# Varying an antibody Fv against an AcrR family regulator

The surface this antibody Fv covers is a patch of helices and adjoining loops, with charged and polar side chains scattered among hydrophobic ones. It belongs to an AcrR family DNA-binding transcriptional regulator from Enterobacteriaceae. All structures and binding effects here are inferred by computation, not observed in experiments.

Target sequence: MAISDTNRLRPPMQRRGHLRVQKILDAAAEIISDISIEKLTIQEVAKRSGTAPGSLYHFFPDIESVKASLKHSFDNKISEMLGAIKNKHVEQDWYSLPAGDLINTIFQPYANFLIENKAYLPLLLRINPDFTQSEFLAFLIYILECRNRNVAKSEIIREANFLHSLAIGTLQQAFQRDNTLPYEFIPKILHALALYLESTEVQLVKSE

Starting binder: VH: EVTLKESGPALVKPTQTLTLTCTFSGFSANTFYFNVGWIRQPPGKALEWLANILREDKKLYNPSLKNRLTISKDTSKNQVVLTMTNMDPVDTATYYCARAQRGFFAVWGQGTMVTVSS VL: DIQMTQSPSSLSASVGDRVTITCLASEDIRDYLAWYQQKPGKAPKLLIYAARILLSGVPSRFSGSGSGTDYTLTISSLQPEDFATYYCQQGDDTPLTFGGGTKVEIK

Here is the predicted structure of the unmutated complex.
């Protein structure tokens, strides 16, 4: 049997490595969610994942590489979420949806993701605090450009950042206070975003 | 309530420069999505877009008239000003200012009739 | 420049009639279309934007439809106050352009 160069031998080895990497990343996410990102260390990740520290260093040279890989895993989930949204719509929908329907279409799935992946915001704020690598924010910017064709890009970016910050800032505060408060706040956040967007778009009809 | 009102001369001689002022209320020149445009309508004819001014002084002009048009704003007075040079009798029209949102004109002024004749 | 061809240029109809006005764009305008109503001596009034969204306060007998290059304004049951000229306008690209108008006369 040929060794090291056959596809038959590589898939099993790659799959065991993927499973071990996933266990390490799941443990890191649990530490961030259940304790805090400040408590994220190689020693704690090794303990929680059932991985000897030497084996962990084989995959990750330091805790920063664990954080980067975890962020990449979350980014893939965001891409899948956005893909599902885009598959249900045509480009014209981003222009033509009423503000309330738009907010529910975009922000409800994002809020669901944030509830299910509580480690995401603390991690993202540590690694990319200005959200320059956020695929969700990039999509939101694109949507606002569709709705506001002649507005300068810099104004669109500032407005997208405001909407995003309103949502995640409020939700982050809820996470810090109570396990049940995020569920209460999400409908209120979506309602507030919808009202804000309506008031900044076309709201004024002349009295007849 | 959003309102706009046009002011300017009713009669202009050929070759003169027309200056029109749009005074608006119910919104600020500093609001996000600020966008005010000018549209004209010759008697009995269709509407023709002239120009828009946006926040941060982004300006859009009808290319067929660009050499003749200048648009500006005074945020402290809530005014938008349009100037049109070298007026000709074919420029006789009602001139409207309007608040533009999302590529359309949601609120219009009452319009001001400008006649160009000797 | 995107040209907007509006038809018919005028029509006469009775109260209660269904009225259809057509607007044809010279290229795909991606639903960036508005409809305006203008009564004699008055400024235009926005009725519909994004091809099909009615402004608050516009009667439900008005509707917009179409996509791509072909767009339609429908008045399902014409009322006496609907006597006016109607204009379409594309907002997809500058210069912003209007249709030639459709004058609706009540018999």
């Amino acid at each position: 049997m040929a060794i090291s160069d056959t596809n038959r031998l590589r898939p099993p080895m790659q799959r065991r490595g993927h499973l071990r990497v996933q266990k390490i990343l799941d443990a890191a996410a649990e530490i961030i969610s259940d304790i805090s990102i400040e408590k994220l260390t190689i020693q704690e990740v090794a303990k929680r994942s059932g991985t000897a520290p030497g084996s962990l260093y084989h995959f990750f040279p330091d805790i920063e590489s664990v954080k980067a890989s975890l962020k990449h895993s979350f980014d893939n989930k965001i891409s899948e979420m956005l893909g599902a949204i885009k598959n249900k719509h045509v480009e014209q929908d981003w222009y033509s949806l009423p503000a309330g329907d738009l907010i529910n279409t975009i922000f409800q799935p994002y809020a669901n993701f944030l509830i299910e992946n509580k480690a995401y915001l603390p991690l993202l704020l540590r690694i990319n605090p200005d959200f320059t690598q956020s695929e969700f924010l990039a999509f939101l910017i694109y949507i606002l450009e569709c709705r506001n064709r002649n507005v300068a890009k810099s104004e669109i970016i500032r407005e997208a950042n405001f909407l995003h910050s309103l949502a995640i800032g409020t939700l982050q505060q809820a996470f810090q206070r109570d396990n049940t408060l995020p569920y209460e706040f999400i409908p209120k956040i979506l309602h507030a975003l919808a009202l804000y967007l309506e008031s900044t778009e076309v709201q004024l009809v002349k009295s007849e | 309530e959003v309102t706009l009102k046009e002011s300017g001369p009713a009669l202009v001689k050929p070759t003169q420069t027309l200056t029109l002022t749009c005074t608006f209320s119910g919104f600020s020149a500093n609001t996000f999505y600020f966008n005010v445009g000018w549209i004209r309508q010759p008697p009995g004819k269709a509407l023709e877009w002239l120009a828009n001014i946006l926040r941060e002084d982004k300006k859009l002009y009808n290319p067929s008239l660009k050499n003749r048009l200048t648009i500006s704003k005074d945020t402290s007075k809530n005014q938008v000003v349009l100037t049109m040079t070298n007026m000709d009798p074919v420029d006789t029209a009602t001139y409207y200012c309007a608040r533009a949102q999302r590529g359309f004109f949601a609120v219009w002024g009452q319009g001001t009739m400008v006649t160009v004749s000797s | 420049d995107i040209q907007m061809t509006q038809s018919p240029s005028s029509l006469s109809a009775s109260v209660g009639d269904r009225v259809t006005i057509t607007c044809l764009a010279s290229e795909d305008i991606r639903d960036y279309l508005a409809w305006y109503q203008q009564k004699p001596g008055k400024a235009p009034k926005l009725l519909i934007y994004a091809a099909r969204i009615l402004l608050s306060g516009v009667p439900s007998r008005f509707s917009g439809s179409g996509s791509g290059t072909d767009y339609t304004l429908t008045i399902s049951s014409l009322q006496p106050e609907d006597f006016a000229t109607y204009y379409c306008q594309q907002g997809d690209d500058t210069p912003l352009t209007f249709g030639g108008g459709t004058k609706v006369e009540i018999k």

H: and L: mark the binder's heavy and light chains, and unprefixed residues belong to the target. Numbering is sequential along each chain. The starting binder is the running best until a variant beats it.

## Step 1: H:R102V + L:L55F

H:R102, in CDR-H3, forms a salt bridge with E201 and hydrogen-bonds to the backbones of Y95 and R147. L:L55, in CDR-L2, has no consistent contact. After these mutations, the binder is predicted to hold the target more loosely than the running best does.

The variant cannot be placed reliably, so its contacts are unknown. Valine cannot replace arginine's polar interactions, a plausible cause, although both mutations could contribute.

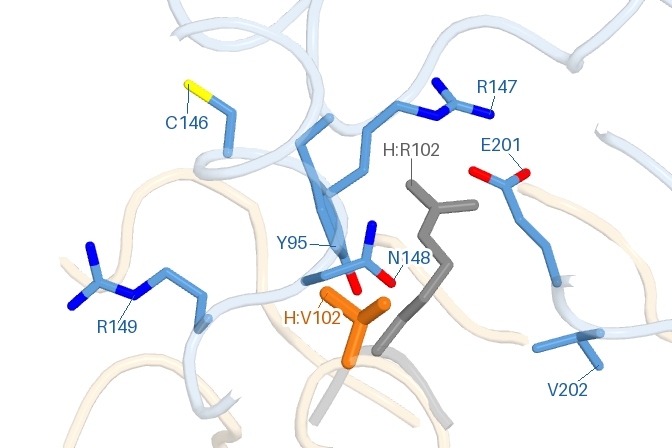
H:R102V laid onto the earlier pose near Y95, R147 and E201, with the old side chain gray, the new one orange and target residues blue. Only one of the repeated predictions is pictured each time, with dashes for its possible hydrogen bonds; the text counts only contacts that most of the models share.

## Step 2: H:N35Q + L:D31G

H:N35, in CDR-H1, makes no lasting contact, while L:D31, in CDR-L1, rests against Q92. Carrying both mutations, the binder forms a modelled interaction much stronger than that of the running best, and both are kept.

H:Q35 grazes R149 and V151, and L:G31 grazes Q92 and Y95. New hydrogen bonds link the H:Y33 backbone to E155 and L:R52 to S96. The loops may settle better, but neither mutation can be credited alone.

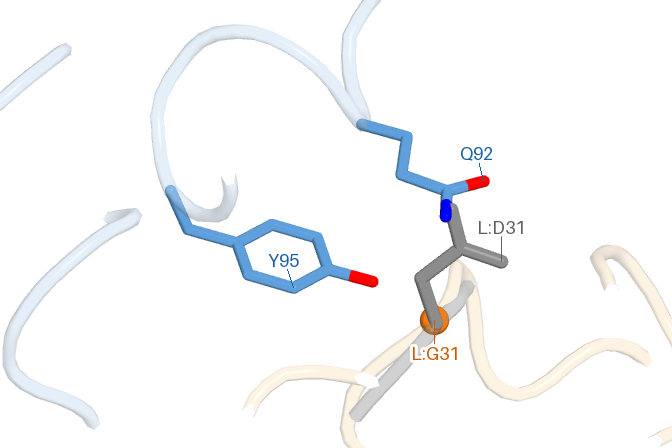
L:D31G beside Q92 and Y95.

## Step 3: H:K58Y + L:Y32F

H:K58, in CDR-H2, just reaches N150. L:Y32, in CDR-L1, lies against Y95, C146 and R149 and hydrogen-bonds to the C146 backbone. Under this variant, interaction with the target is expected to be disfavoured.

H:Y58 meets A152, while H:L60 leaves N150. L:F32 keeps the ring contacts but lacks the hydroxyl needed for the hydrogen bond. Either site could account for the decline.

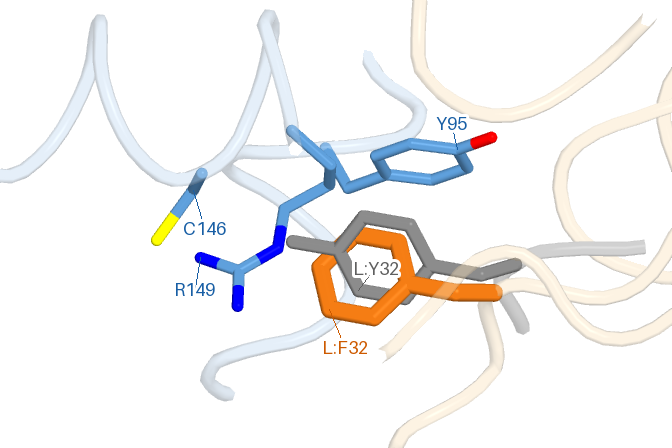
L:Y32F with Y95, C146 and R149.

## Step 4: H:Y33G + H:F104L

H:Y33, in CDR-H1, covers N148, V151, E155, I156 and E159. H:F104, in CDR-H3, has no stable contact. Our model suggests that the pair enhances recognition of the target, making this the running best.

The binder shifts. H:G33 retains the backbone hydrogen bond to E155, and neighbouring H:F32 picks up N148, I156 and T200. H:L104 only brushes Y95. Removing one ring may let the adjacent ring fit better, though the leucine could also matter.

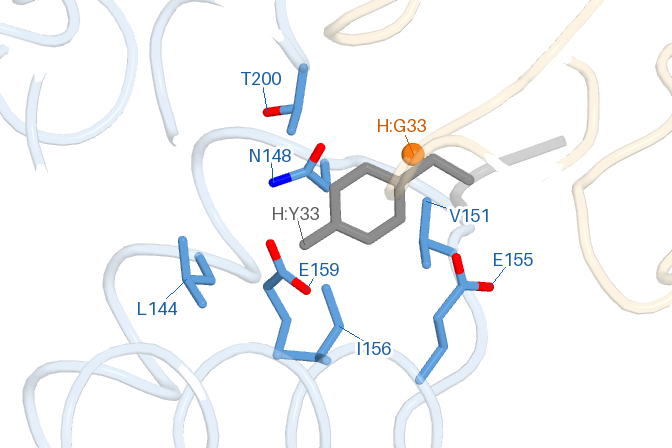
H:Y33G near N148, V151, E155, I156 and E159.

## Step 5: L:R30S

L:R30, in CDR-L1, sits near the likewise positive R149. After L:R30S, the binder is predicted to hold on about as tightly as the running best does, and the mutation is not kept.

Serine skims Q92. Removing the charge brings no clear benefit, so any repulsion here is probably mild.

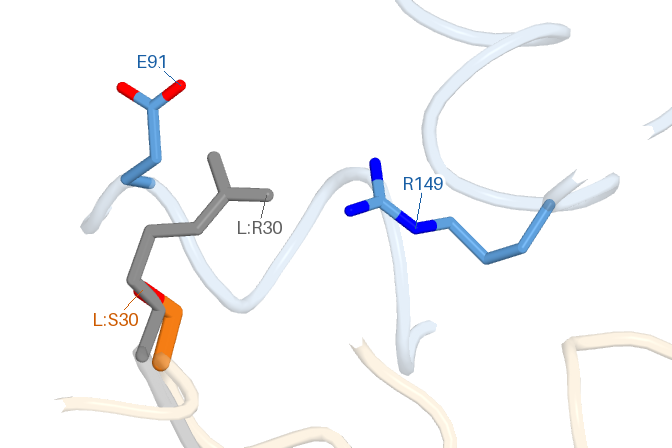
L:R30S with E91 and R149.

## Step 6: H:R102W + L:Y32N

H:R102 contacts Y95 and R147 and pairs with E201, while L:Y32 leans on Y95 and R149. With these mutations, the computed interaction is much weaker than that of the running best.

H:W102 meets R147 and L204 but offers no salt bridge. L:N32 hydrogen-bonds to R149. Both positions let go of Y95, which probably compounds the lost charge pairing.

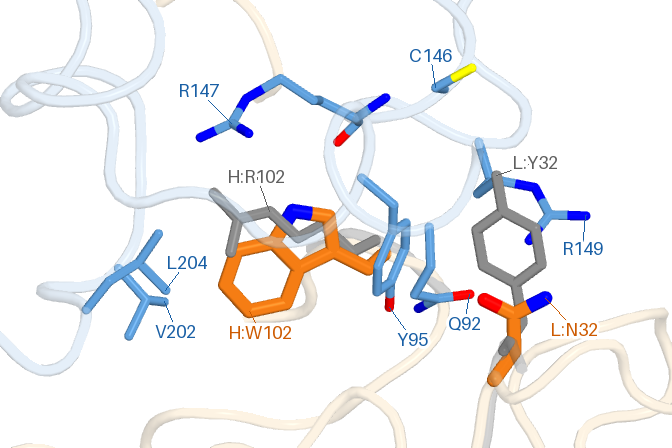
H:R102W + L:Y32N around Y95, R147, R149 and L204.

## Step 7: L:L96F

L:L96, in CDR-L3, has no persistent contact with the target. Under the L:L96F variant, interaction is predicted to be favoured, and the mutation is carried forward.

Phenylalanine only grazes N150, and a backbone hydrogen bond to Q92 appears at L:R30 as one disappears at L:A50. These contacts do not clearly explain the gain. The larger ring may support the surrounding loops.

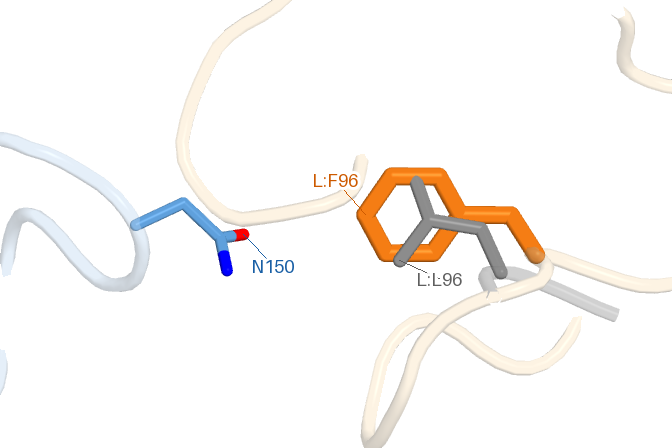
L:L96F beside N150.

## Step 8: H:F32P

H:F32, in CDR-H1, nestles among N148, E155, I156, E159 and T200. Our model suggests that H:F32P severely hinders recognition of the target.

Proline retains only E159 and T200, and H:R99 loses its hydrogen bond to the T200 backbone. Proline's small ring probably cannot span this patch, and it may also distort the loop.

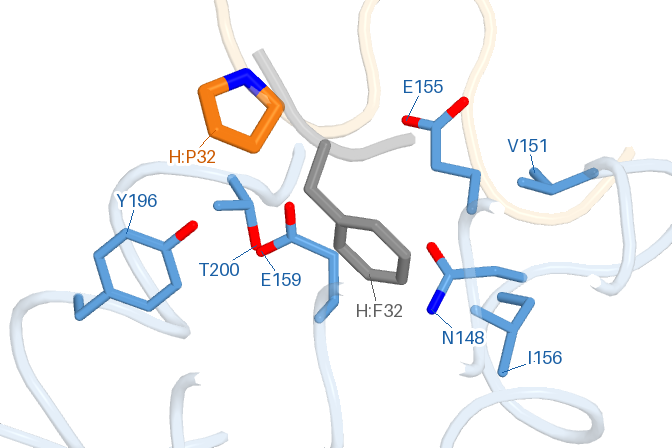
H:F32P among N148, E155, I156, E159 and T200.

## Step 9: H:R102Q + L:L54R

H:R102 engages Y95, R147 and E201, whereas L:L54, in CDR-L2, just brushes L204 and V205. After both mutations, the binder is expected to grip the target more loosely than the running best does.

H:Q102 still hydrogen-bonds to the Y95 backbone and touches R147, but the E201 salt bridge is gone. L:R54 hardly reaches V205. The missing charge pair is the likelier cause, though it is not isolated.

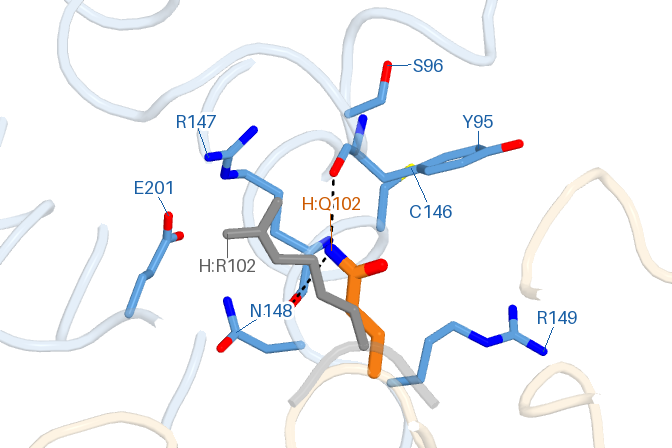
H:R102Q with Y95, R147 and E201.

## Step 10: L:I53R + L:L55Q

In CDR-L2, L:I53 skims S96 and V205, and L:L55 now rests on L204. Carrying this pair, the binder forms a predicted interaction weaker than that of the running best.

L:R53 lies against S96 and L97 and hydrogen-bonds to the S96 backbone. However, L:Q55 gives up L204, and L:S56 loses its hydrogen bonds to the L204 and K206 backbones. Loosening this partly hydrophobic stretch probably outweighs the new contacts.

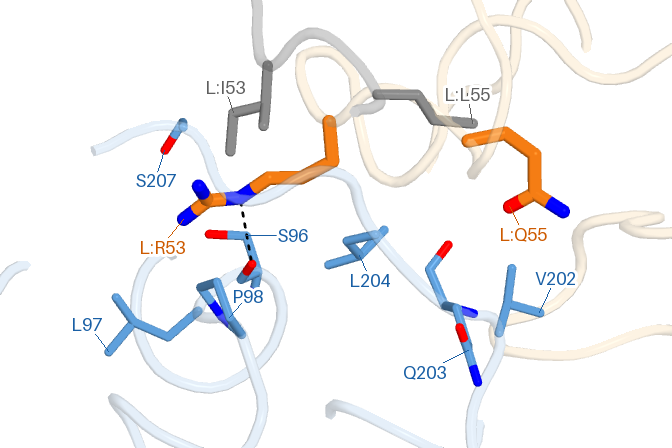
L:I53R + L:L55Q near S96, L97 and L204.

## Step 11: H:T31S

H:T31, in CDR-H1, sits against T200. Under the H:T31S variant, interaction is computed to be strongly disfavoured.

Serine keeps no regular contact, and the links from H:G33 to E155, H:R99 to T200 and H:V107 to V202 disappear too. Threonine's extra methyl group may help seat this whole part of the heavy chain.

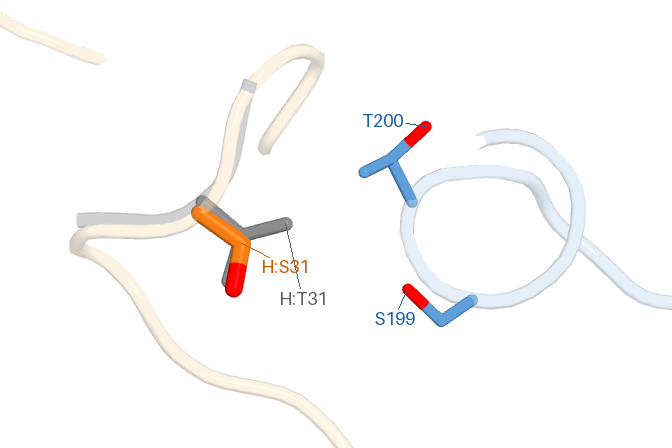
H:T31S beside S199 and T200.

## Step 12: H:F32S

The H:F32 ring spans N148, E155, I156, E159 and T200. Our model suggests that serine here greatly hinders recognition.

No dependable placement emerges, so there are no new contacts to read. As with proline, losing the broad aromatic surface is the likely problem.

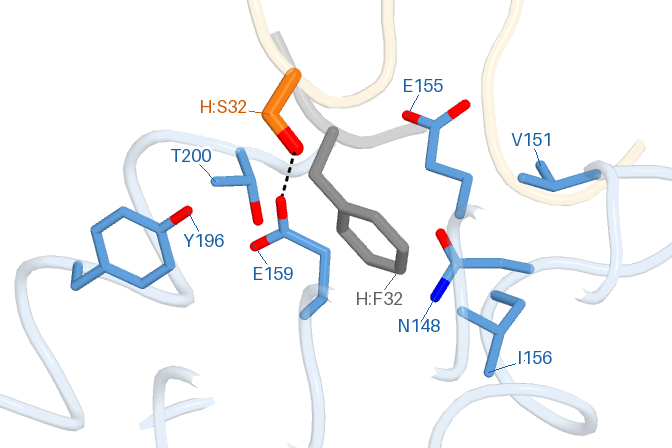
H:F32S with N148, E155, I156, E159 and T200.

## Step 13: H:L104W

H:L104 makes only glancing contact with Y95 and L204. After H:L104W, the modelled binder holds on far more loosely than the running best does.

Tryptophan finds no stable partner on the target, while H:Q101 stops resting on V202 and H:R102 loses contacts with Y95. So large a side chain may push CDR-H3 out of position.

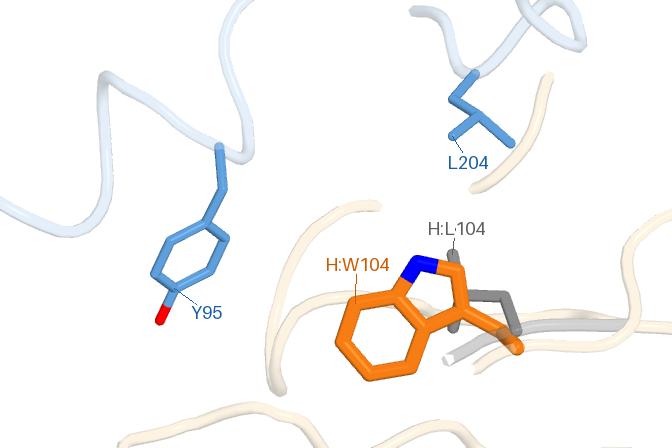
H:L104W near Y95 and L204.

## Step 14: L:Y49R + L:A50D

Framework residue L:Y49 lies against S96, L204 and V205 and hydrogen-bonds to the S96 backbone. L:A50, in CDR-L2, touches Y95. With both mutations, the predicted interaction is weaker than that of the running best.

L:R49 keeps only L204. L:D50 stays on Y95 and adds a hydrogen bond from its backbone to Q92. Losing the tyrosine's flat surface may be the main cost, but CDR-H3 contacts rearrange as well.

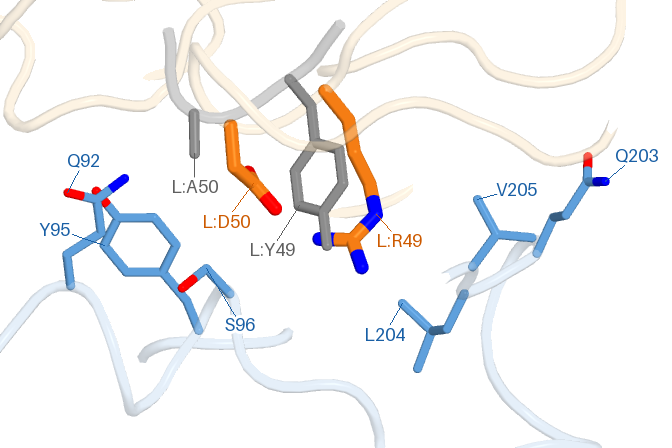
L:Y49R + L:A50D around Q92, Y95, S96, L204 and V205.

## Step 15: H:E56L

H:E56, in CDR-H2, forms a salt bridge with R158. Under the H:E56L variant, interaction is expected to be disfavoured.

Leucine settles against E155, while H:G33 and H:R55 lose contacts with that residue. A nonpolar side chain seems a poor exchange for a charge pair on this charged helix face.

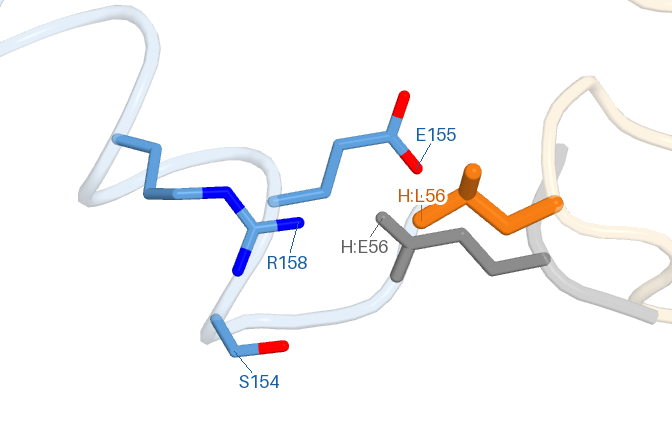
H:E56L with S154, E155 and R158.

## Step 16: L:G31T + L:G91Y

The L:G31 backbone hydrogen-bonds to Q92, and L:G91, in CDR-L3, grazes R149. Our model suggests that these mutations hinder recognition of the target.

L:T31 hydrogen-bonds to Q92, and L:Y91 both leans on and hydrogen-bonds to Y95. Meanwhile, heavy-chain contacts with T200 and V202 are lost. The added bulk may tilt the Fv, costing more than it gains locally.

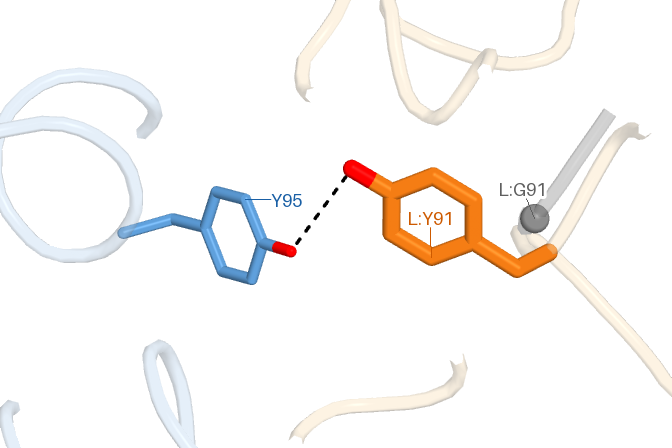
L:G91Y beside Y95.

## Step 17: H:F32S + L:I53R

H:F32 covers the patch around I156 and T200, while L:I53 lightly touches S96 and V205. After these mutations, the binder is predicted to hold on far more loosely than the running best does.

H:S32 retains only T200. L:R53 hydrogen-bonds to S96 and reaches L97, but apparently cannot make up for the missing ring, whose removal is already very costly alone in step 12.

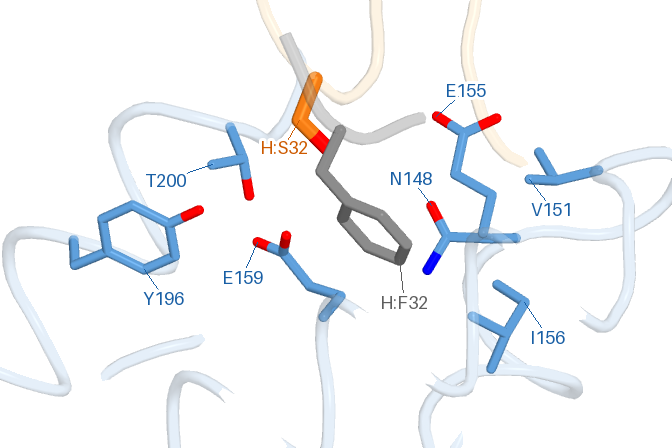
H:F32S near N148, E155, I156, E159 and T200.

## The best design and what the target wants

The best design of the series is the step 7 variant, carrying H:Y33G + H:N35Q + H:F104L + L:D31G + L:L96F. Its predicted binding is far better than that of the start, and its interface is modelled with confidence.

Final binder: VH: EVTLKESGPALVKPTQTLTLTCTFSGFSANTFGFQVGWIRQPPGKALEWLANILREDKKLYNPSLKNRLTISKDTSKNQVVLTMTNMDPVDTATYYCARAQRGLFAVWGQGTMVTVSS VL: DIQMTQSPSSLSASVGDRVTITCLASEDIRGYLAWYQQKPGKAPKLLIYAARILLSGVPSRFSGSGSGTDYTLTISSLQPEDFATYYCQQGDDTPFTFGGGTKVEIK

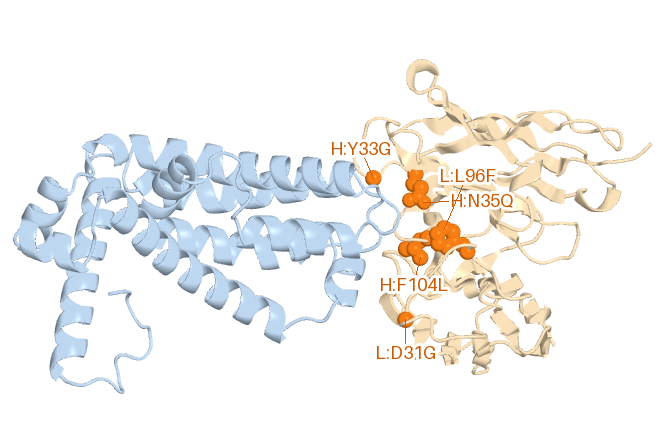
The whole final complex, with the target pale blue, the binder pale orange and side chains that differ from the start as orange spheres.

On the heavy chain, the predictions favour phenylalanine at H:32 across N148, I156 and their neighbours, threonine at H:31 against T200, and an acidic side chain at H:56 facing R158. Single mutations support each of these. They also favour arginine at H:102, joining Y95 to E201, although every replacement there comes with a second mutation.

On the light chain, paired mutations point more tentatively to tyrosine at L:32 against Y95 and R149, and to tyrosine at L:49 and leucine at L:55 around L204. Phenylalanine at L:96 helps on its own despite little direct contact. L:D92 pairs with R149, but its importance is untested.

The predictions lean toward keeping glycine at H:33, L:31 and L:91 and a moderate side chain at H:104. They argue against shrinking H:F32 or H:T31, giving up the salt bridges to R158 and E201, or adding bulk near Y95 at the expense of the heavy chain's contacts with T200 and V202.